The target is a PaaI family thioesterase. The binder, a nanobody, is modelled against a site formed by the target's N-terminal segment, the helix and strand that follow it, and a neighbouring helix and loop.

Target sequence: MDIANAFLEHLGTRLVAWETGFCRLELDIEPRHLNRQSSLQGGVTATLLDAACGYAGLITDADGQPVNALTLMLSISYHARAQEGLLIAEGRVTGGGRRIYFASAELRTADGRLVATAQGTFKRS

Starting nanobody: QLQLVESGGGLVQAGGSMRLSCAASRNISPMATGWHRQAPGKQRELVAKIVLDEIDYADSVKGRFTISRDNTKNTVYLQMNSLKVEDTAVYYCAAFDLITASDYWGQGTQVTVSS

All structures and binding outcomes here are computed, not measured. Residues are numbered sequentially along each chain, without an antibody numbering scheme. Every replacement is in the binder, and each mutant is compared with its parent, the best design so far.

## Mutant 1: CDR1, CDR2 and CDR3

Problem: Does P30Y/E54D/F96D weaken or strengthen the predicted grip on the target?

Solution: It weakens the predicted grip, so the parent stays. In the parent, P30 rests on the target's L15, V16 and A17, E54 grazes its T60 and G64, and F96 meets its M1. The mutant cannot be placed reliably. Losing a compact proline or swapping a nonpolar ring for a charge could each be costly, but their effects cannot be separated.

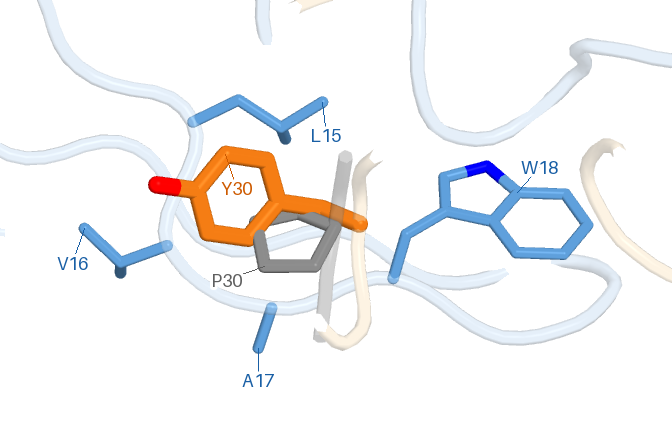
P30Y, with the old side chain in gray, the new one in orange and target residues L15, V16, A17 and W18 in blue. The close-ups each come from a single predicted structure, whose polar contacts are dashed; the text follows the consensus of the predictions, so the two can differ.

## Mutant 2: positions 32, 96 and 98

Problem: If you try A32L/F96Y/L98W, what outcome for binding do you anticipate?

Solution: A large predicted decline, and the mutant is discarded. The parent's A32 skims the target's M1, and F96 leans on it. L98, in CDR3, nestles against the target's M1, I3 and L15 and shares a backbone hydrogen bond with its A4. All three side chains grow, so crowding is plausible, though there is no dependable pose to show it.

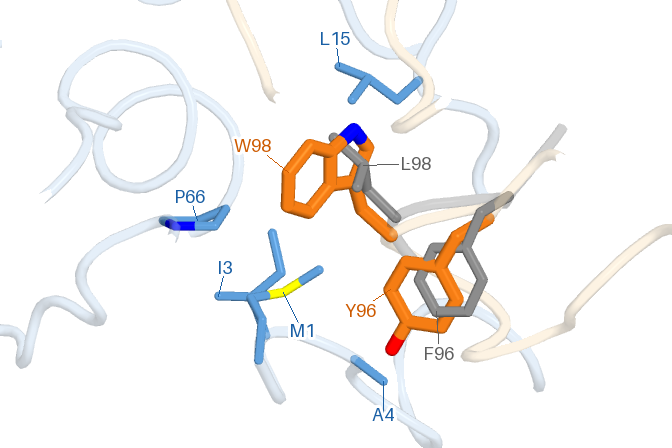
L98W and F96Y with target residues M1, I3, A4, L15 and P66.

## Mutant 3: position 99

Problem: Is the I99W mutant predicted to be the better binder?

Solution: No, it is predicted to be far worse, and isoleucine stays. I99, in CDR3, sits among the target's L8, E9, T13, R14, L15 and Y55, hydrogen bonding backbone to backbone with its N5. The mutant's placement is uncertain. A hollow that suits a branched aliphatic side chain probably cannot take a broad, rigid indole.

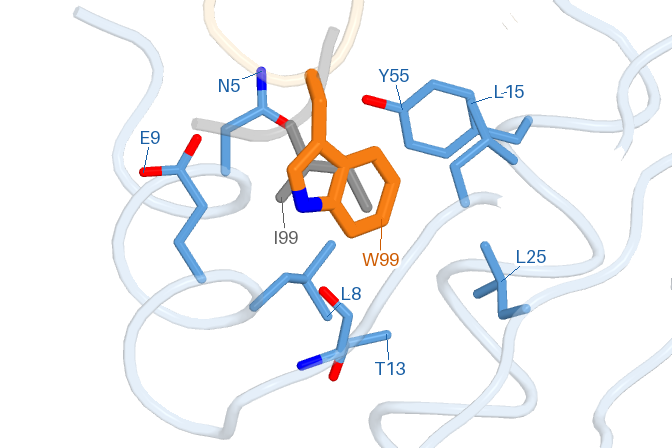
I99W among target residues N5, L8, E9, T13, L15 and Y55.

## Mutant 4: position 101

Problem: Does A101F confer improved recognition of the target?

Solution: No, predicted recognition worsens sharply, and the parent is kept. A101, in CDR3, only brushes the target's A4, and the mutant has no convincing pose. A light contact need not mean spare room: a phenyl ring may crowd the target's N-terminal segment or reshape the binder's loop.

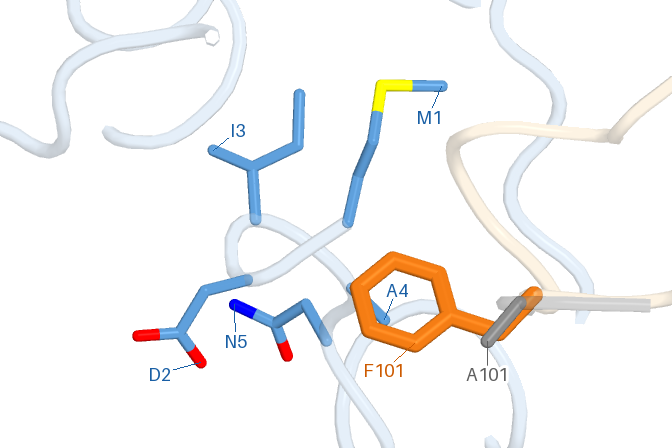
A101F laid onto the parent's pose, with target residues M1 through N5.

## Mutant 5: position 52

Problem: Would dropping L52W from the panel mean missing a better binder?

Solution: No, drop it; predicted binding declines steeply. L52, in CDR2, lies against the target's W18, L58, I59, T60 and P66. Tryptophan might seem suited to this largely nonpolar patch, yet the mutant finds no clear position, which suggests that size and shape matter as well as hydrophobicity.

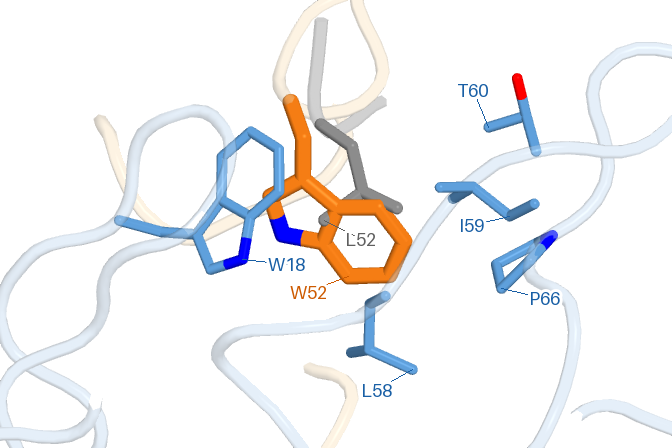
L52W beside target residues W18, L58, I59, T60 and P66.

## Mutant 6: position 53

Problem: Would ordering D53F give you a better binder than you have now?

Solution: No, expect a much worse one; aspartate stays. D53, in CDR2, hydrogen bonds to the target's T20, which a phenylalanine side chain cannot do. The mutant's pose is unreliable, so the loss of this polar link is only a likely explanation.

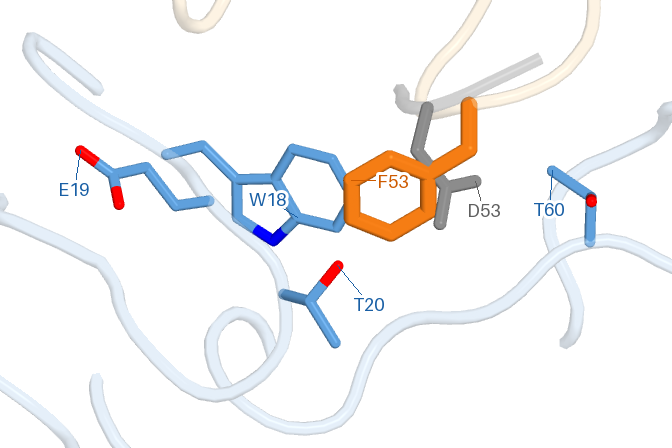
D53F with target residues W18, E19, T20 and T60.

## Mutant 7: positions 31, 98 and 101

Problem: Does M31N/L98V/A101S loosen or tighten the binder's hold?

Solution: The modelled hold is far looser, and the parent remains. M31, in CDR1, has no consistent partner, L98 meets the target's M1, I3 and L15, and A101 grazes its A4. Shorter valine may miss leucine's contacts, but with simultaneous changes and no trustworthy pose, the cause is open.

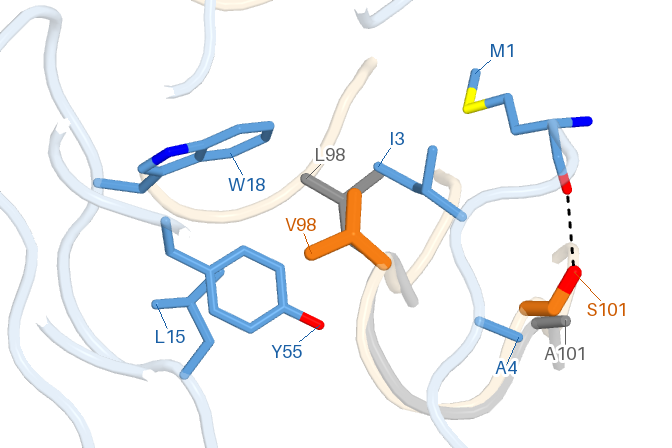
L98V and A101S with target residues M1, I3, A4, L15, W18 and Y55.

## Mutant 8: positions 52 and 53

Problem: What would you expect L52V/D53T to do to binding?

Solution: Predicted binding falls a long way, so the pair is set aside. Valine shortens the side chain facing the target's W18 and its L58 to T60 stretch, while threonine changes the charge and reach of the group bonded to its T20. The mutant cannot be positioned with confidence, and either replacement could be responsible.

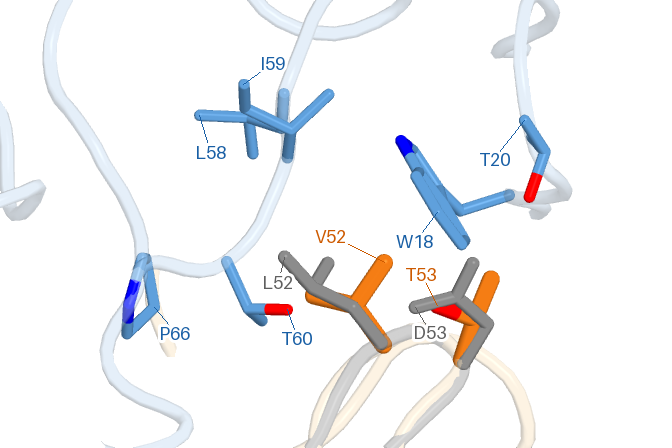
L52V/D53T laid onto the parent's pose, with target residues W18, T20, L58, I59, T60 and P66.

## Mutant 9: position 56

Problem: Is D56Y predicted to bind better than the parent?

Solution: Yes, it is predicted to bind far better and becomes the parent. D56, in CDR2, has no lasting contact, whereas Y56 hydrogen bonds to the target's T60 and lies against its D63 and G64. The ring plausibly bridges a gap to this loop, and removing a negative charge near the target's D63 may also help.

Elsewhere, the binder's V51 now meets target T60, its A101 meets target A4, and its L98 backbone hydrogen bonds to target Y55, although its I99 loses contact with target E9.

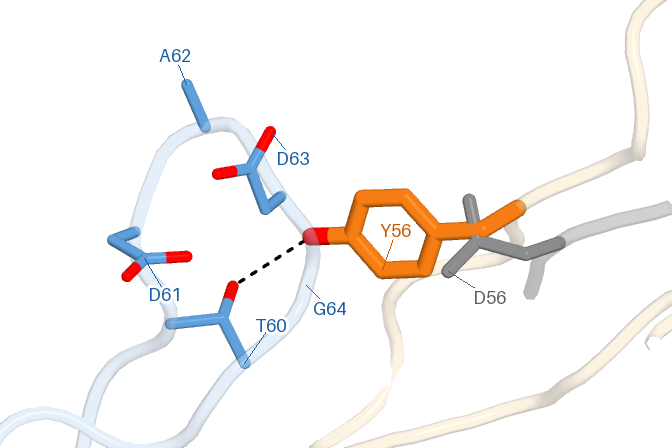
D56Y beside target residues T60 through G64.

## Mutant 10: positions 32 and 100

Problem: Does A32I/T100S improve recognition of the target?

Solution: Yes, predicted recognition improves, and both replacements are carried forward. In CDR1, I32 reaches the target's P66, where alanine has no steady contact. In CDR3, S100 only grazes the target's E9, against which threonine rests. The binder's K49 also gains hydrogen bonds to the backbone of the target's D63 and G64, while its V51 leaves target P66 and its L52 leaves target L58 and I59. A better fit against this loop may explain the gain, but neither replacement can be credited alone.

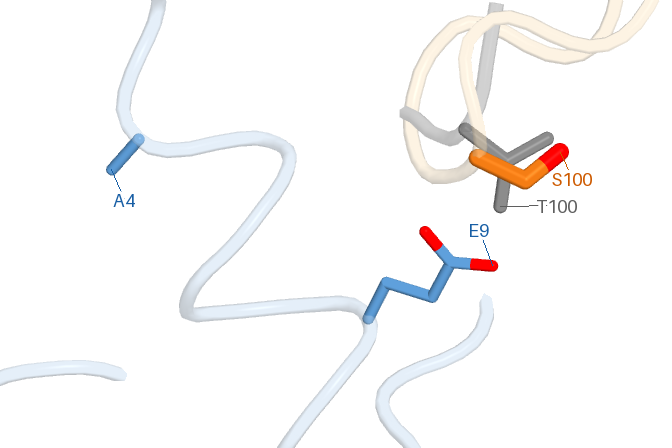
T100S with target residues A4 and E9.

## Mutant 11: positions 98 and 101

Problem: If you leave out L98P/A101G, do you miss a better binder?

Solution: No, it is predicted to bind about the same, so the parent stands. L98 now lies against the target's W18 and Y55. P98 meets the target's I3, L15 and W18, with a backbone hydrogen bond to its Y55. G101 skims the target's A4, while the parent's alanine has no regular partner. Changes elsewhere may cancel: the binder's D53 gains a bond to the target's T20 backbone, for instance, while its K49 loses the bond to target D63.

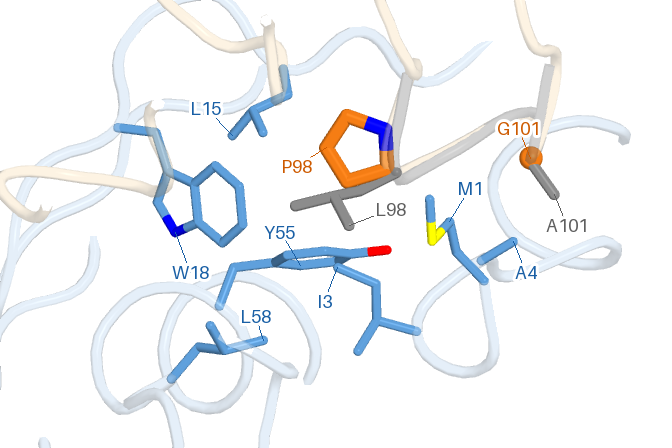
L98P/A101G with target residues I3, A4, L15, W18 and Y55.

## Mutant 12: positions 52, 56 and 98

Problem: Would ordering L52E/Y56M/L98S get you a better binder?

Solution: No, it is predicted to be far worse and is rejected. The parent's L52 and L98 both touch the target's W18, and Y56 holds its T60 loop. The mutant moves to a different surface: E52 forms salt bridges with the target's R99 and K123 and touches its I100, M56 meets its F102, and S98 its L72. Making both leucines polar while removing the tyrosine probably undermines the original site, and the new contacts do not appear to compensate.

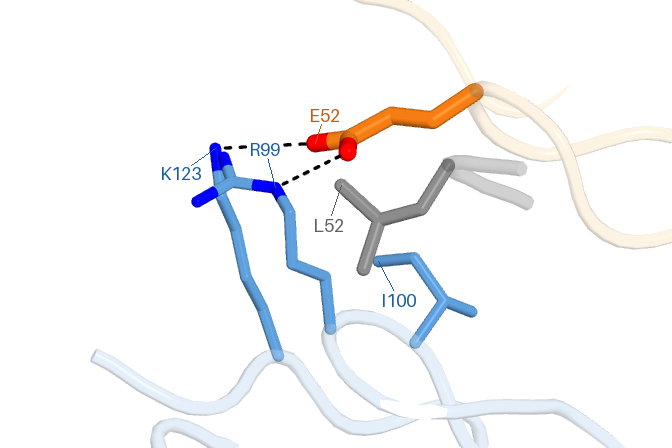
L52E with target residues R99, I100 and K123, the parent laid onto the mutant's pose.

## Mutant 13: positions 32, 51 and 56

Problem: Does I32Y/V51I/Y56M weaken or strengthen the grip?

Solution: It weakens the computed grip, and the parent is retained. Y32 keeps isoleucine's contact with the target's P66. V51 rests on the target's W18 and T60, but I51 merely brushes its T60, G64 and P66. M56 lacks tyrosine's hydrogen bond to target T60 and scarcely reaches target D63 and G64, whose bonds to the binder's K49 also vanish. Losing the tyrosine is a reasonable suspect, though it is not isolated here.

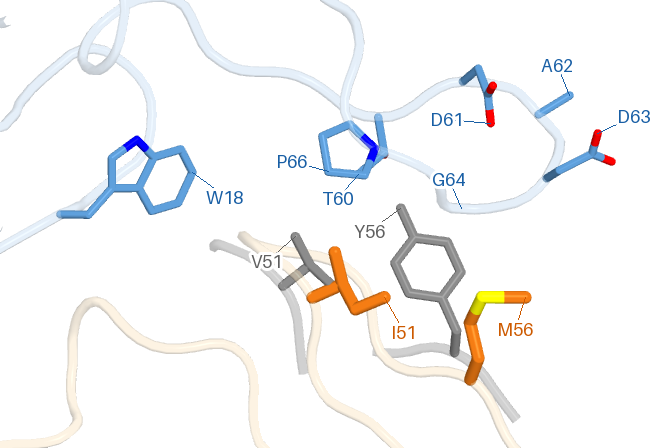
Y56M and V51I with target residues W18, T60, D63, G64 and P66.

## Mutant 14: position 52

Problem: If you try L52V alone, what outcome do you anticipate?

Solution: Essentially no change in predicted binding, so the parent stays. Like leucine in this parent, valine touches the target's W18 and E19, so the extra carbon seems dispensable. That casts suspicion on D53T in mutant 8, although the parents differ.

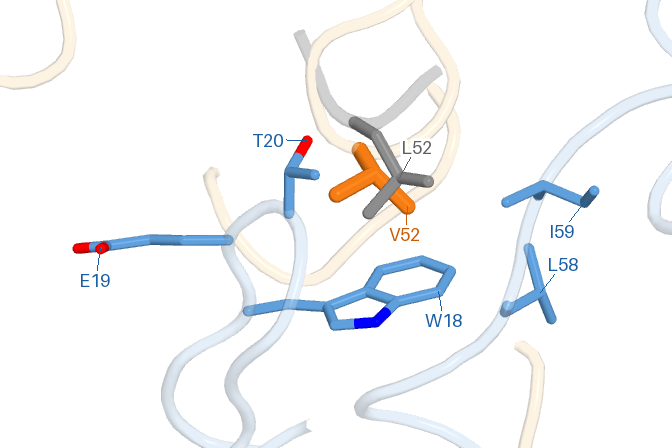
L52V beside target residues W18, E19, T20, L58 and I59.

## Mutant 15: position 52 again

Problem: Made from the current parent, is L52W predicted to be the better binder?

Solution: No, it is predicted to be worse and is not kept. Leucine meets the target's W18 and E19; tryptophan keeps W18 but trades E19 for the target's L58, T60 and P66. The binder's K49 loses its bond to the target's D63 backbone. The bulky ring may disturb how CDR2 sits against that loop, despite touching more of it.

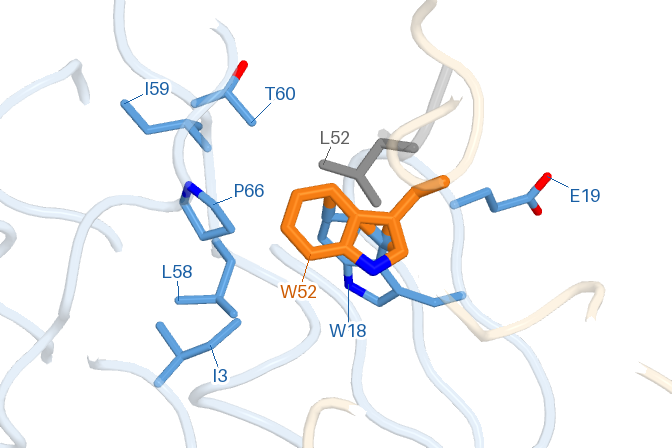
L52W with target residues W18, E19, L58, T60 and P66.

## Mutant 16: positions 52, 98 and 101

Problem: Does L52V/L98P/A101G confer improved recognition?

Solution: Yes, modelled recognition improves, and this mutant becomes the parent. V52 preserves leucine's contacts with the target's W18 and E19. P98 keeps leucine's contacts with the target's W18 and Y55, adds its I3 and L15, and hydrogen bonds through the backbone to that tyrosine. G101 brushes the target's A4. The binder's D53 gains a bond to the target's T20 backbone, while contacts from P30, I32 and K49 to target A17, P66 and D63, respectively, are lost.

L52V and L98P/A101G are each neutral on the same parent, so the gain belongs to the combination. Rigid proline, flexible glycine and smaller valine may let both loops settle together, but the contacts do not fully explain it.

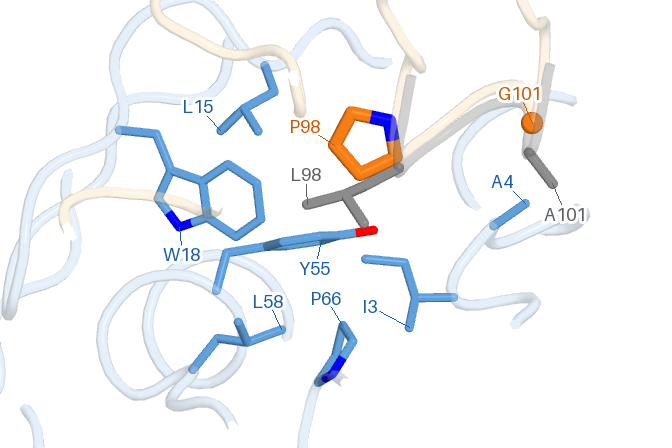
L98P and A101G with target residues I3, A4, L15, W18 and Y55.

## Mutant 17: position 27

Problem: Would passing over N27W cost you a better binder?

Solution: No, pass it over; predicted binding declines. At this CDR1 position, asparagine and tryptophan alike only graze the target's V16. The larger ring gains nothing visible, and the contacts leave the decline unexplained.

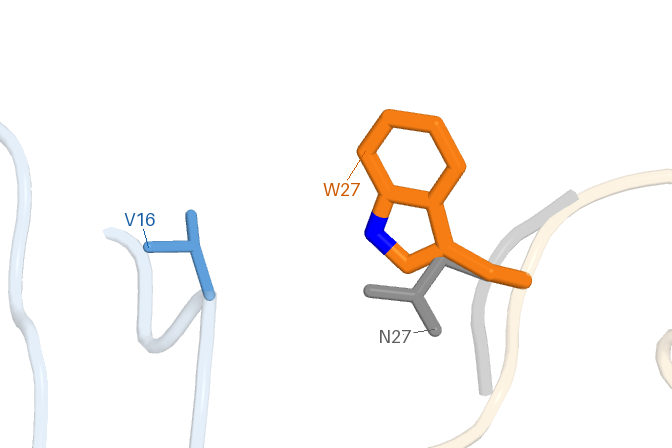
N27W beside target residue V16.

## Mutant 18: position 29

Problem: Would ordering S29N give you a better binder than the parent?

Solution: No, expect an equivalent one; the parent stays. S29, in CDR1, lightly touches the target's V16 and W18, whereas N29 hydrogen bonds to the backbone of that W18. A bond at the rim may simply replace one to water, with little net gain.

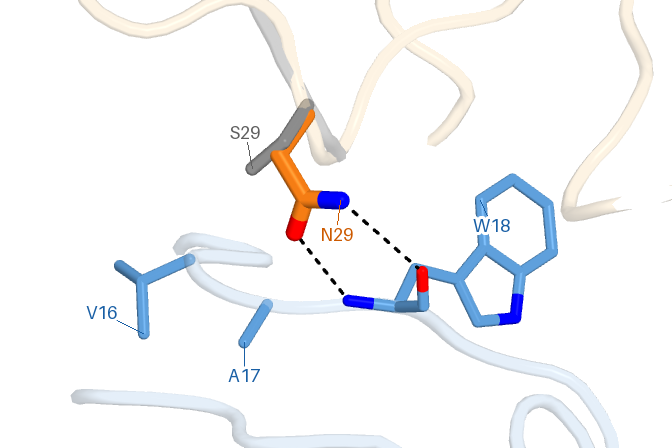
S29N with target residues V16, A17 and W18.

## The resulting design

The best design is mutant 16, which carries A32I/L52V/D56Y/L98P/T100S/A101G. It is predicted to bind far better than the starting nanobody, with a confidently modelled interface.

Final sequence: QLQLVESGGGLVQAGGSMRLSCAASRNISPMITGWHRQAPGKQRELVAKIVVDEIYYADSVKGRFTISRDNTKNTVYLQMNSLKVEDTAVYYCAAFDPISGSDYWGQGTQVTVSS

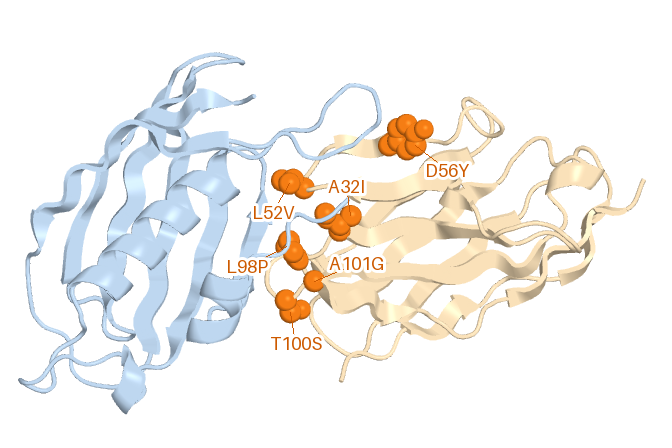
The whole final complex, with the target in pale blue, the binder in pale orange and the side chains that differ from the start as orange spheres.

In CDR3, the predictions favor compact nonpolar side chains: isoleucine at 99 against the target's L8, E9, L15 and Y55, and proline at 98 against its I3, L15, W18 and Y55, both backed by backbone hydrogen bonds. Proline is favored in company with the binder's V52 and G101. In CDR1, P30 covers the target's L15 and V16, and I32, introduced together with S100, ends up on its W18.

In CDR2, they favor tyrosine at 56, the clearest single gain, lying on the target's D63 and G64. In the final model, the binder's K49 and E54 supply the hydrogen bonds to that loop, at target G64 and T60. Position 53 suits aspartate, bonded to the target's T20, and position 52 a modest aliphatic side chain beside its W18 and E19.

The predictions disfavor large aromatics at binder positions 27, 52, 53, 99 and 101, along with combinations that remove Y56 or make 52 and 98 polar.